# Substitutions in a nanobody against cytochrome c oxidase assembly factor 6 homolog

The target is cytochrome c oxidase assembly factor 6 homolog from Rhabditomorpha.

Target sequence: MSQPEPSLKSERRKCYEARDKYVDCIDKFLAQGKNEQEAEKACRAERKEFNGDCPTSWVNHFIRKYQFERYKKTLAEQGVNIADKNALSE

Starting nanobody, numbered sequentially along the chain: EVQLVESGGGLVQAGGSLRLSCVASGIGSRLYFMAWYRQPPGNERDWVATIIGEKLFYADSVKGRFTVSRDNAKNTLYLQMNSLEPEDTATYYCWDHNRDIWGQGTLVTVSS

Modelled complex:
């Protein structure tokens, strides 16, 4: 009888859970008035788990996308359009 | 320019409820990242509650008693305050994190 292999579904679930814990930690400290550097420092343990449970490329892509989406929302609320061709094509 | 105006403060007995409003006016504002702070008489301004998109965050001292909400159609942030205690007496301010602007405040006095 062959040993069961871990499913890709279960590995993805663990990664997404660690991602969500990291994001929730960051948002918790931002909500209290901390800046991004302070929040990242406070969430080092969550970041370490996220790095360990996900492929490195997925972590890098997600963090860049997460930071960019917050930046876009900040600019839109200040009445600033993103100043490049990509903003206009959207 | 965007301005924030709080209202709904007043005198209430302990155990009572109040709903505070913070109206954003000026330009067609979007209220993505908003917070309530309070300043008790003679003390520093303390964090109370925050809304970021759809996520809600509360200080431990108000959790379960206060609810923050937002009405996008009216560009208004609300703070529903239930089971008020004398220690909740303060001037309450709303803060727009992304614009870094504050309202003028509304006074809440909770009597025993």
């Amino acid at each position: 009888m062959s040993q069961p292999e871990p499913s890709l579904k279960s590995e993805r679930r663990k990664c997404y859970e660690a991602r969500d814990k990291y994001v929730d930690c960051i948002d918790k400290f931002l909500a209290q008035g901390k800046n991004e550097q302070e929040a990242e420092k406070a969430c080092r343990a969550e970041r370490k788990e996220f790095n360990g449970d996900c492929p490195t490329s997925w972590v890098n892509h997600f963090i860049r996308k997460y930071q960019f989406e917050r930046y876009k929302k900040t600019l839109a609320e200040q009445g600033v359009n993103i100043a490049d061709k990509n903003a206009l094509s959207e | 320019e965007v301005q924030l105006v709080e209202s709904g403060g007043g005198l209430v007995q302990a155990g009572g409820s109040l709903r505070l409003s913070c109206v954003a006016s000026g330009i067609g504002s979007r209220l993505y990242f908003m917070a309530w702070y309070r300043q008790p008489p003679g003390n520093e301004r303390d964090w109370v509650a925050t809304i970021i998109g759809e996520k809600l965050f509360y200080a431990d001292s108000v959790k379960g008693r206060f609810t923050v909400s937002r009405d996008n159609a009216k560009n208004t942030l609300y703070l529903q305050m239930n089971s008020l205690e004398p220690e909740d007496t303060a001037t309450y301010y709303c803060w727009d994190h992304n614009r870094d602007i504050w309202g003028q405040g509304t006074l809440v006095t909770v009597s025993s």

All structures and effects on binding described here are computed predictions, not laboratory measurements.

## F to L at position 33

The starting nanobody is the first template, the best design so far against which a variant is compared. Its F33, in CDR1, rests against target L30 and A31. With leucine here, predicted binding is far weaker. No reliable pose emerges, perhaps because leucine cannot cover this hydrophobic patch as a flat ring does.

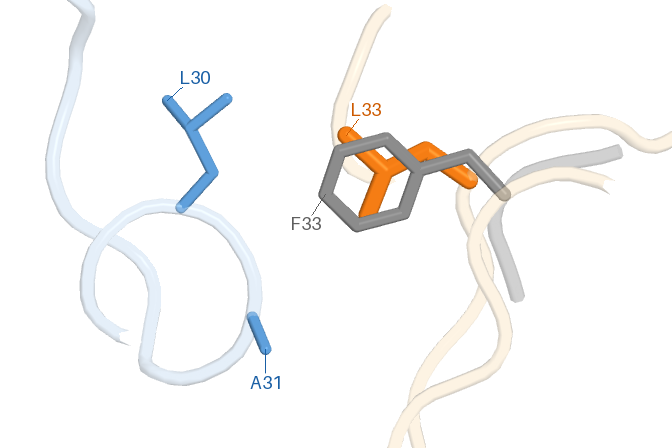
F to L at position 33 beside target L30 and A31, with the old side chain gray, the new one orange and target residues blue. Only one of the repeated predictions is pictured each time, with dashes for its possible hydrogen bonds; the text counts only contacts that most of the models share.

## F to Y at position 33

Tyrosine keeps the ring that meets target L30 and A31 and adds a hydroxyl. The variant ranks far lower. Its placement is uncertain, suggesting that the site needs a ring but cannot accommodate a polar tip.

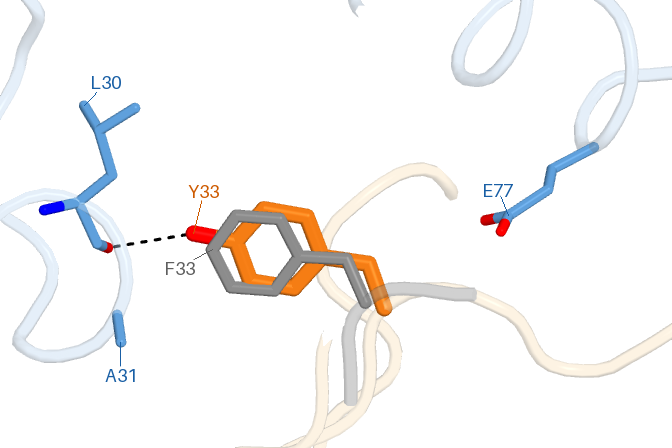
F to Y at position 33, with target L30, A31 and E77.

## R to S at position 30

The nanobody's R30, in CDR1, only grazes target A76 and E77. Serine is predicted to boost binding, and this variant becomes the template. S30 hydrogen-bonds to target E77, so a short, well-placed donor seems more useful than a long, flexible cation.

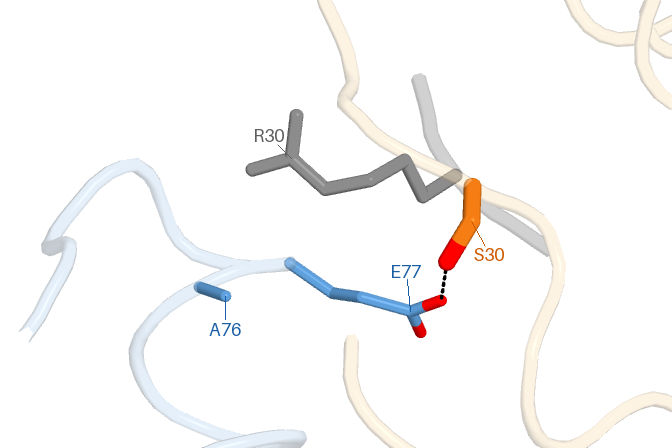
R to S at position 30, with target A76 and E77.

## L to Y at position 31

The neighbouring L31 makes only glancing contact with target E77. Tyrosine leaves predicted binding about the same, and the template stands. Y31 hydrogen-bonds to E77 through its backbone, an interaction that needs no particular side chain.

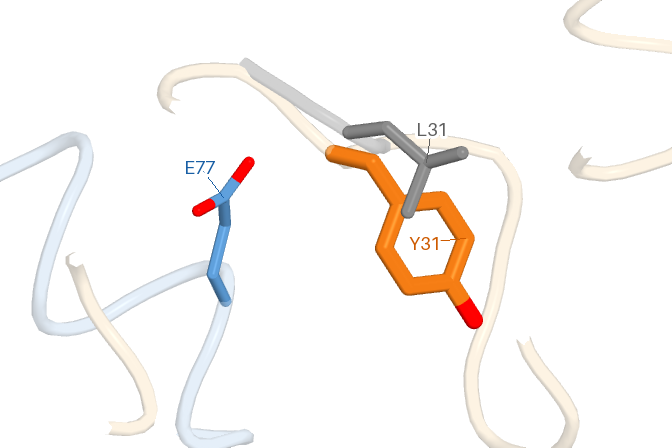
L to Y at position 31, with target E77.

## T to V at position 50

In CDR2, T50 lies against target A31 and hydrogen-bonds to its backbone. Valine is predicted to diminish binding sharply. The model cannot place the variant with confidence. Since valine is nearly threonine's shape, the missing hydroxyl is the likely cause.

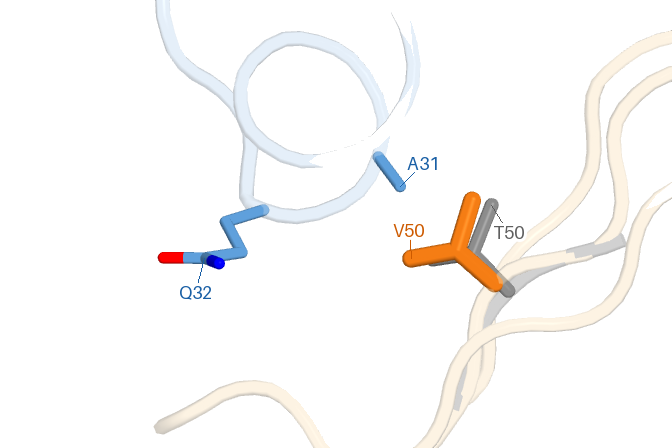
T to V at position 50, overlaid on the template's pose, with target A31 and Q32.

## S to K at position 30 and T to M at position 50

These substitutions replace the nanobody's hydroxyls that bond to target E77 and the target A31 backbone, respectively. The variant is expected to be a much weaker binder. It has no dependable pose, and either change could be responsible, although valine has already shown how sensitive position 50 is.

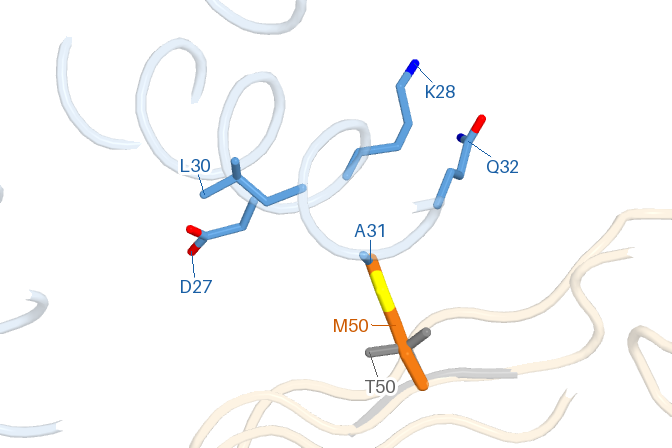
T to M at position 50, overlaid on the template's pose, with target D27, K28, L30, A31 and Q32.

## S to A at position 30

Alanine removes the hydroxyl through which the nanobody's S30 bonds to target E77. Predicted binding is weaker. A30 merely brushes the glutamate, implying that serine's advantage comes from its hydrogen bond and not just its small size.

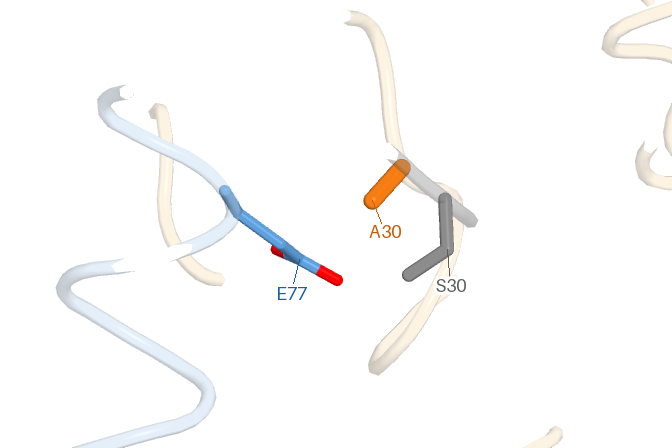
S to A at position 30, with target E77.

## W to S at position 95 and N to Q at position 98

In CDR3, W95 scarcely reaches target G33, whereas N98 lies against target T74, hydrogen-bonds to T74 and E77, and bonds through its backbone to Q78. The pair ranks lower. S95 makes no steady contact, and Q98 only skims target R70 and T74. The nanobody's H97 now meets target G33, but its Y32 and R99 lose their backbone-mediated bonds with target E77. Either the longer amide or the missing tryptophan may shift the loop.

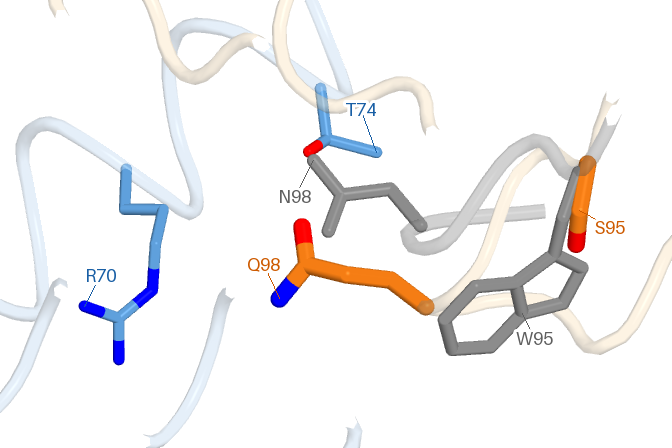
W to S at position 95 and N to Q at position 98, with the template overlaid on the new pose and target R70 and T74.

## R to K at position 99

The nanobody's R99 packs against target E77, forms a salt bridge with it and hydrogen-bonds to its backbone. Lysine is predicted to weaken binding. K99 keeps both polar interactions but loses the packing, and the nanobody's Y32 loses its backbone bond to E77. Arginine's broad guanidinium group apparently supplies more than charge.

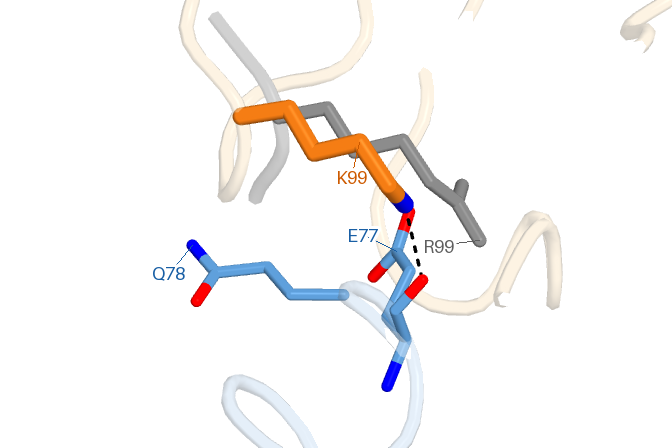
R to K at position 99, with target E77 and Q78.

## Y to L at position 32 and F to Y at position 57

The nanobody's Y32 leans on target K73 and bonds through its backbone to target E77, while F57, in CDR2, covers target D27, K28 and A31. Together, the substitutions make predicted binding much weaker. No trustworthy pose remains to show why, although a purely hydrophobic leucine may be ill suited to the charged K73 and E77.

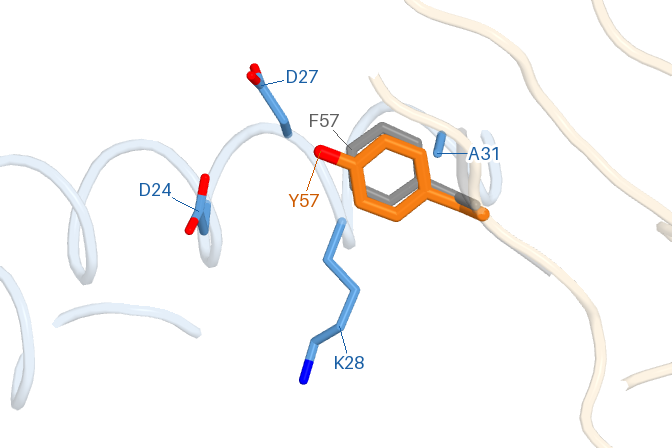
F to Y at position 57, with target D24, D27, K28 and A31.

## S to R at position 30 and F to Y at position 57

Here arginine returns in place of the serine that bonds to target E77, and a hydroxyl is again added to the ring covering target D27, K28 and A31. The variant ranks lower. R30 hardly contacts E77, which could alone explain the decline. Y57 retains the phenylalanine's contacts, making L32 the likelier source of the preceding variant's lost pose.

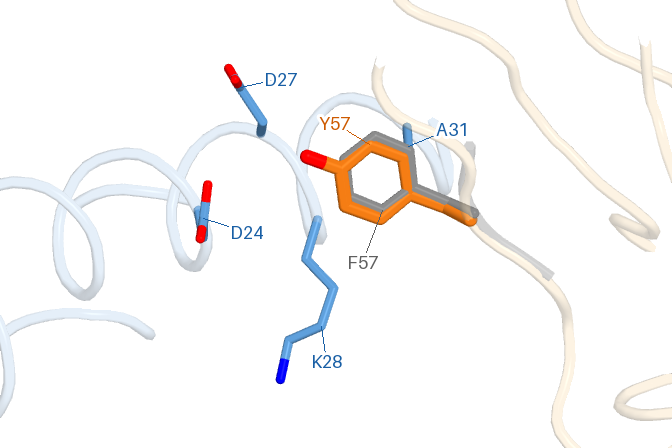
F to Y at position 57, with target D24, D27, K28 and A31.

## T to R at position 50

Arginine puts a long, charged donor where T50 bonds to the backbone of target A31. This is expected to give a far weaker binder. The model finds no convincing arrangement, probably because the side chain is too large to fit so close to the target helix.

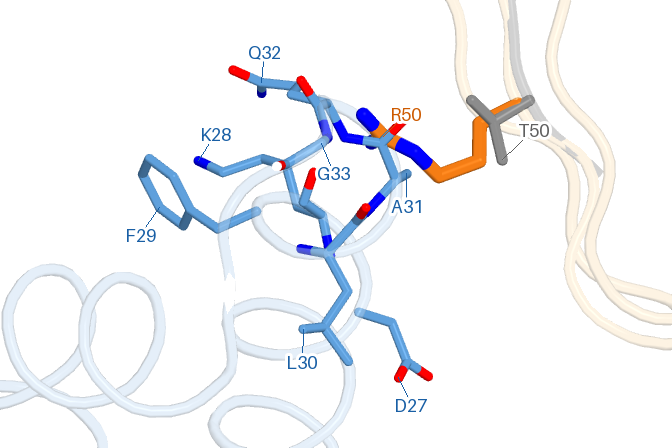
T to R at position 50, overlaid on the template's pose, with target D27 through G33.

## Y to S at position 32

Serine removes the ring of the nanobody's Y32, which contacts target K73 and bonds through its backbone to target E77. The substitution is predicted to strengthen binding greatly, and the variant becomes the template. S32 preserves both interactions and adds a side-chain hydrogen bond to E77. The ring is evidently dispensable, and a hydroxyl near the main chain seems better placed to reach the glutamate.

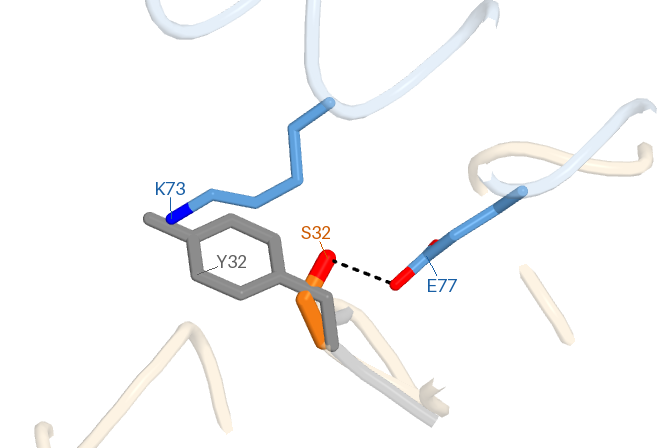
Y to S at position 32, with target K73 and E77.

## L to Y at position 31 and I to L at position 52

The nanobody's L31 grazes target E77, and its I52, in CDR2, packs against target D27 and A31. This variant ranks higher, and both substitutions pass into the template. Y31 still only brushes E77, L52 keeps just the D27 contact, and framework Y37 gains a hydrogen bond to the backbone of target Q32. A small shift in seating may explain the gain. Y31 alone was neutral in an earlier template, but L52 is never tested separately, so neither can take the credit.

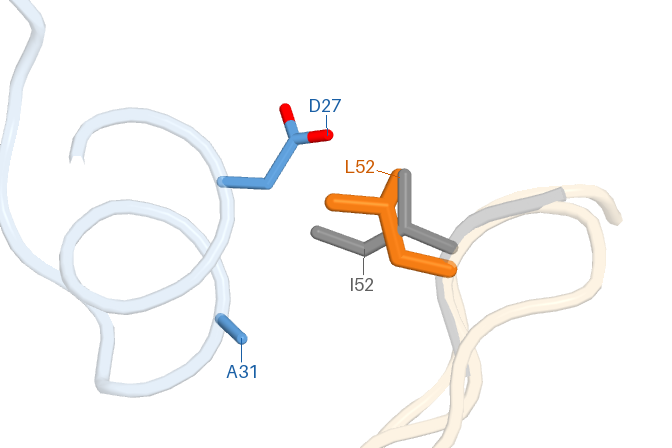
I to L at position 52, with target D27 and A31.

## S to W at position 32 and N to H at position 98

Rings replace the nanobody's S32, which contacts target K73 and bonds to E77, and its N98, which bonds to target T74, E77 and Q78. Predicted binding is far weaker. W32 packs against K73 and E77 but keeps only its backbone bond. H98 lies against T74 and E77 and bonds only to T74, while the nanobody's S30 also loses its bond to E77. Packing seems a poor exchange for hydrogen bonds here, though the two effects cannot be separated.

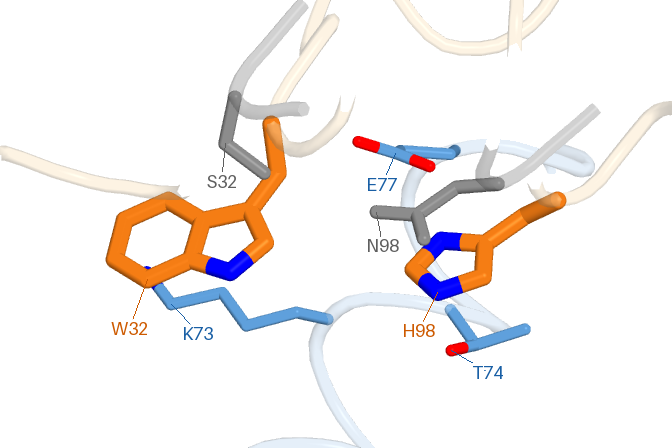
S to W at position 32 and N to H at position 98, with target K73, T74 and E77.

## T to L at position 50

Leucine offers a larger hydrophobic side chain where T50 touches target A31 and bonds to its backbone. The variant ranks much lower. Like those carrying valine, methionine or arginine here, it has no well-defined pose, consistent with a need for both small size and a hydroxyl.

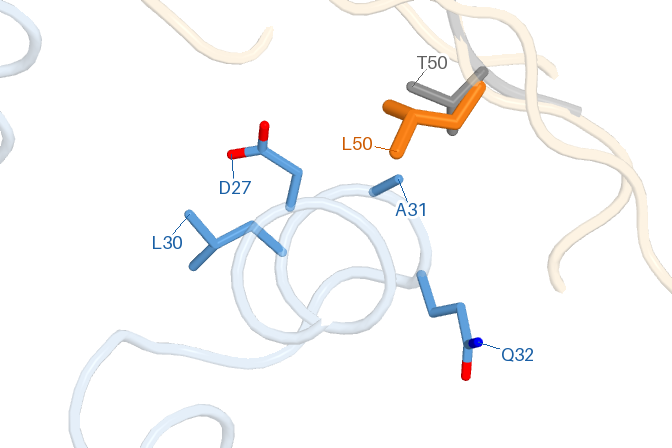
T to L at position 50, overlaid on the template's pose, with target D27, L30, A31 and Q32.

## R to N at position 99

In the current template, R99 lies along target E77 and hydrogen-bonds to its backbone. Asparagine is predicted to diminish binding severely. N99 only just reaches target E77 and Q78, and the nanobody's S32 loses contact with target K73. As with lysine, arginine's combination of reach and flat surface appears hard to replace.

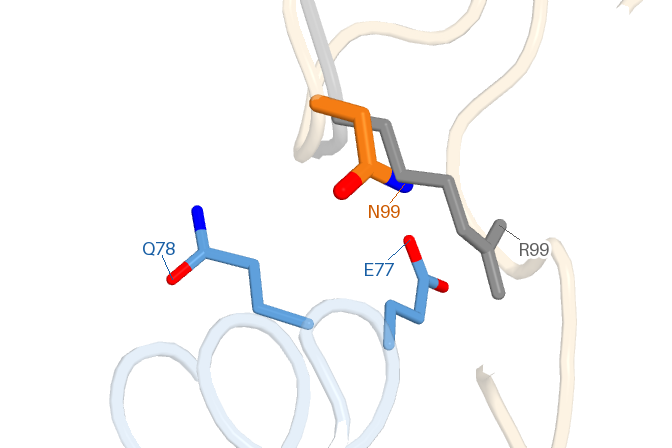
R to N at position 99, with target E77 and Q78.

## The final design and what the target favors

The best design carries R to S at position 30, L to Y at position 31, Y to S at position 32 and I to L at position 52. It has a confidently modelled interface and is expected to be a far stronger binder than the starting nanobody.

Final sequence: EVQLVESGGGLVQAGGSLRLSCVASGIGSSYSFMAWYRQPPGNERDWVATILGEKLFYADSVKGRFTVSRDNAKNTLYLQMNSLEPEDTATYYCWDHNRDIWGQGTLVTVSS

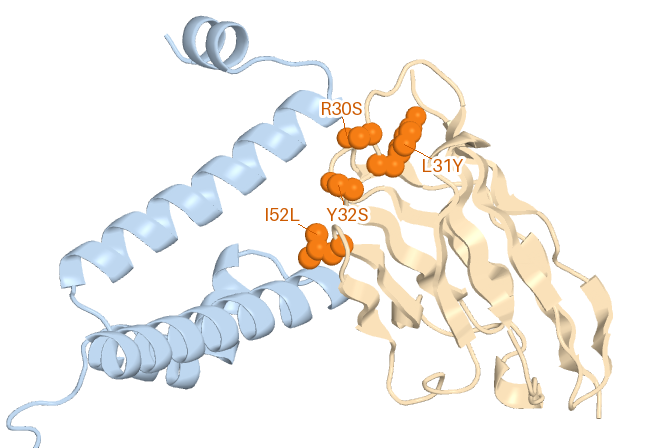
The final complex, with the target pale blue, the nanobody pale orange and side chains that differ from the start as orange spheres.

The predictions favor a binder that grips two helical patches. Around target A31, they favor phenylalanine at nanobody position 33 for hydrophobic packing and threonine at 50 for a short-range bond to the backbone. The nanobody's Y37, W47, L52 and F57 complete this patch, and its K55 forms salt bridges with target D24 and D27, although none of these is tested alone.

Around target E77, the predictions favor precisely placed hydrogen-bond donors: serine at nanobody positions 30 and 32, arginine at 99 and probably asparagine at 98, which changes only in paired substitutions. Nanobody position 31 accepts either leucine or tyrosine. The changes to avoid are enlarging T50 or removing its hydroxyl, altering the F33 ring, shortening R99, and trading the bonds to target E77 for bulk or charge alone.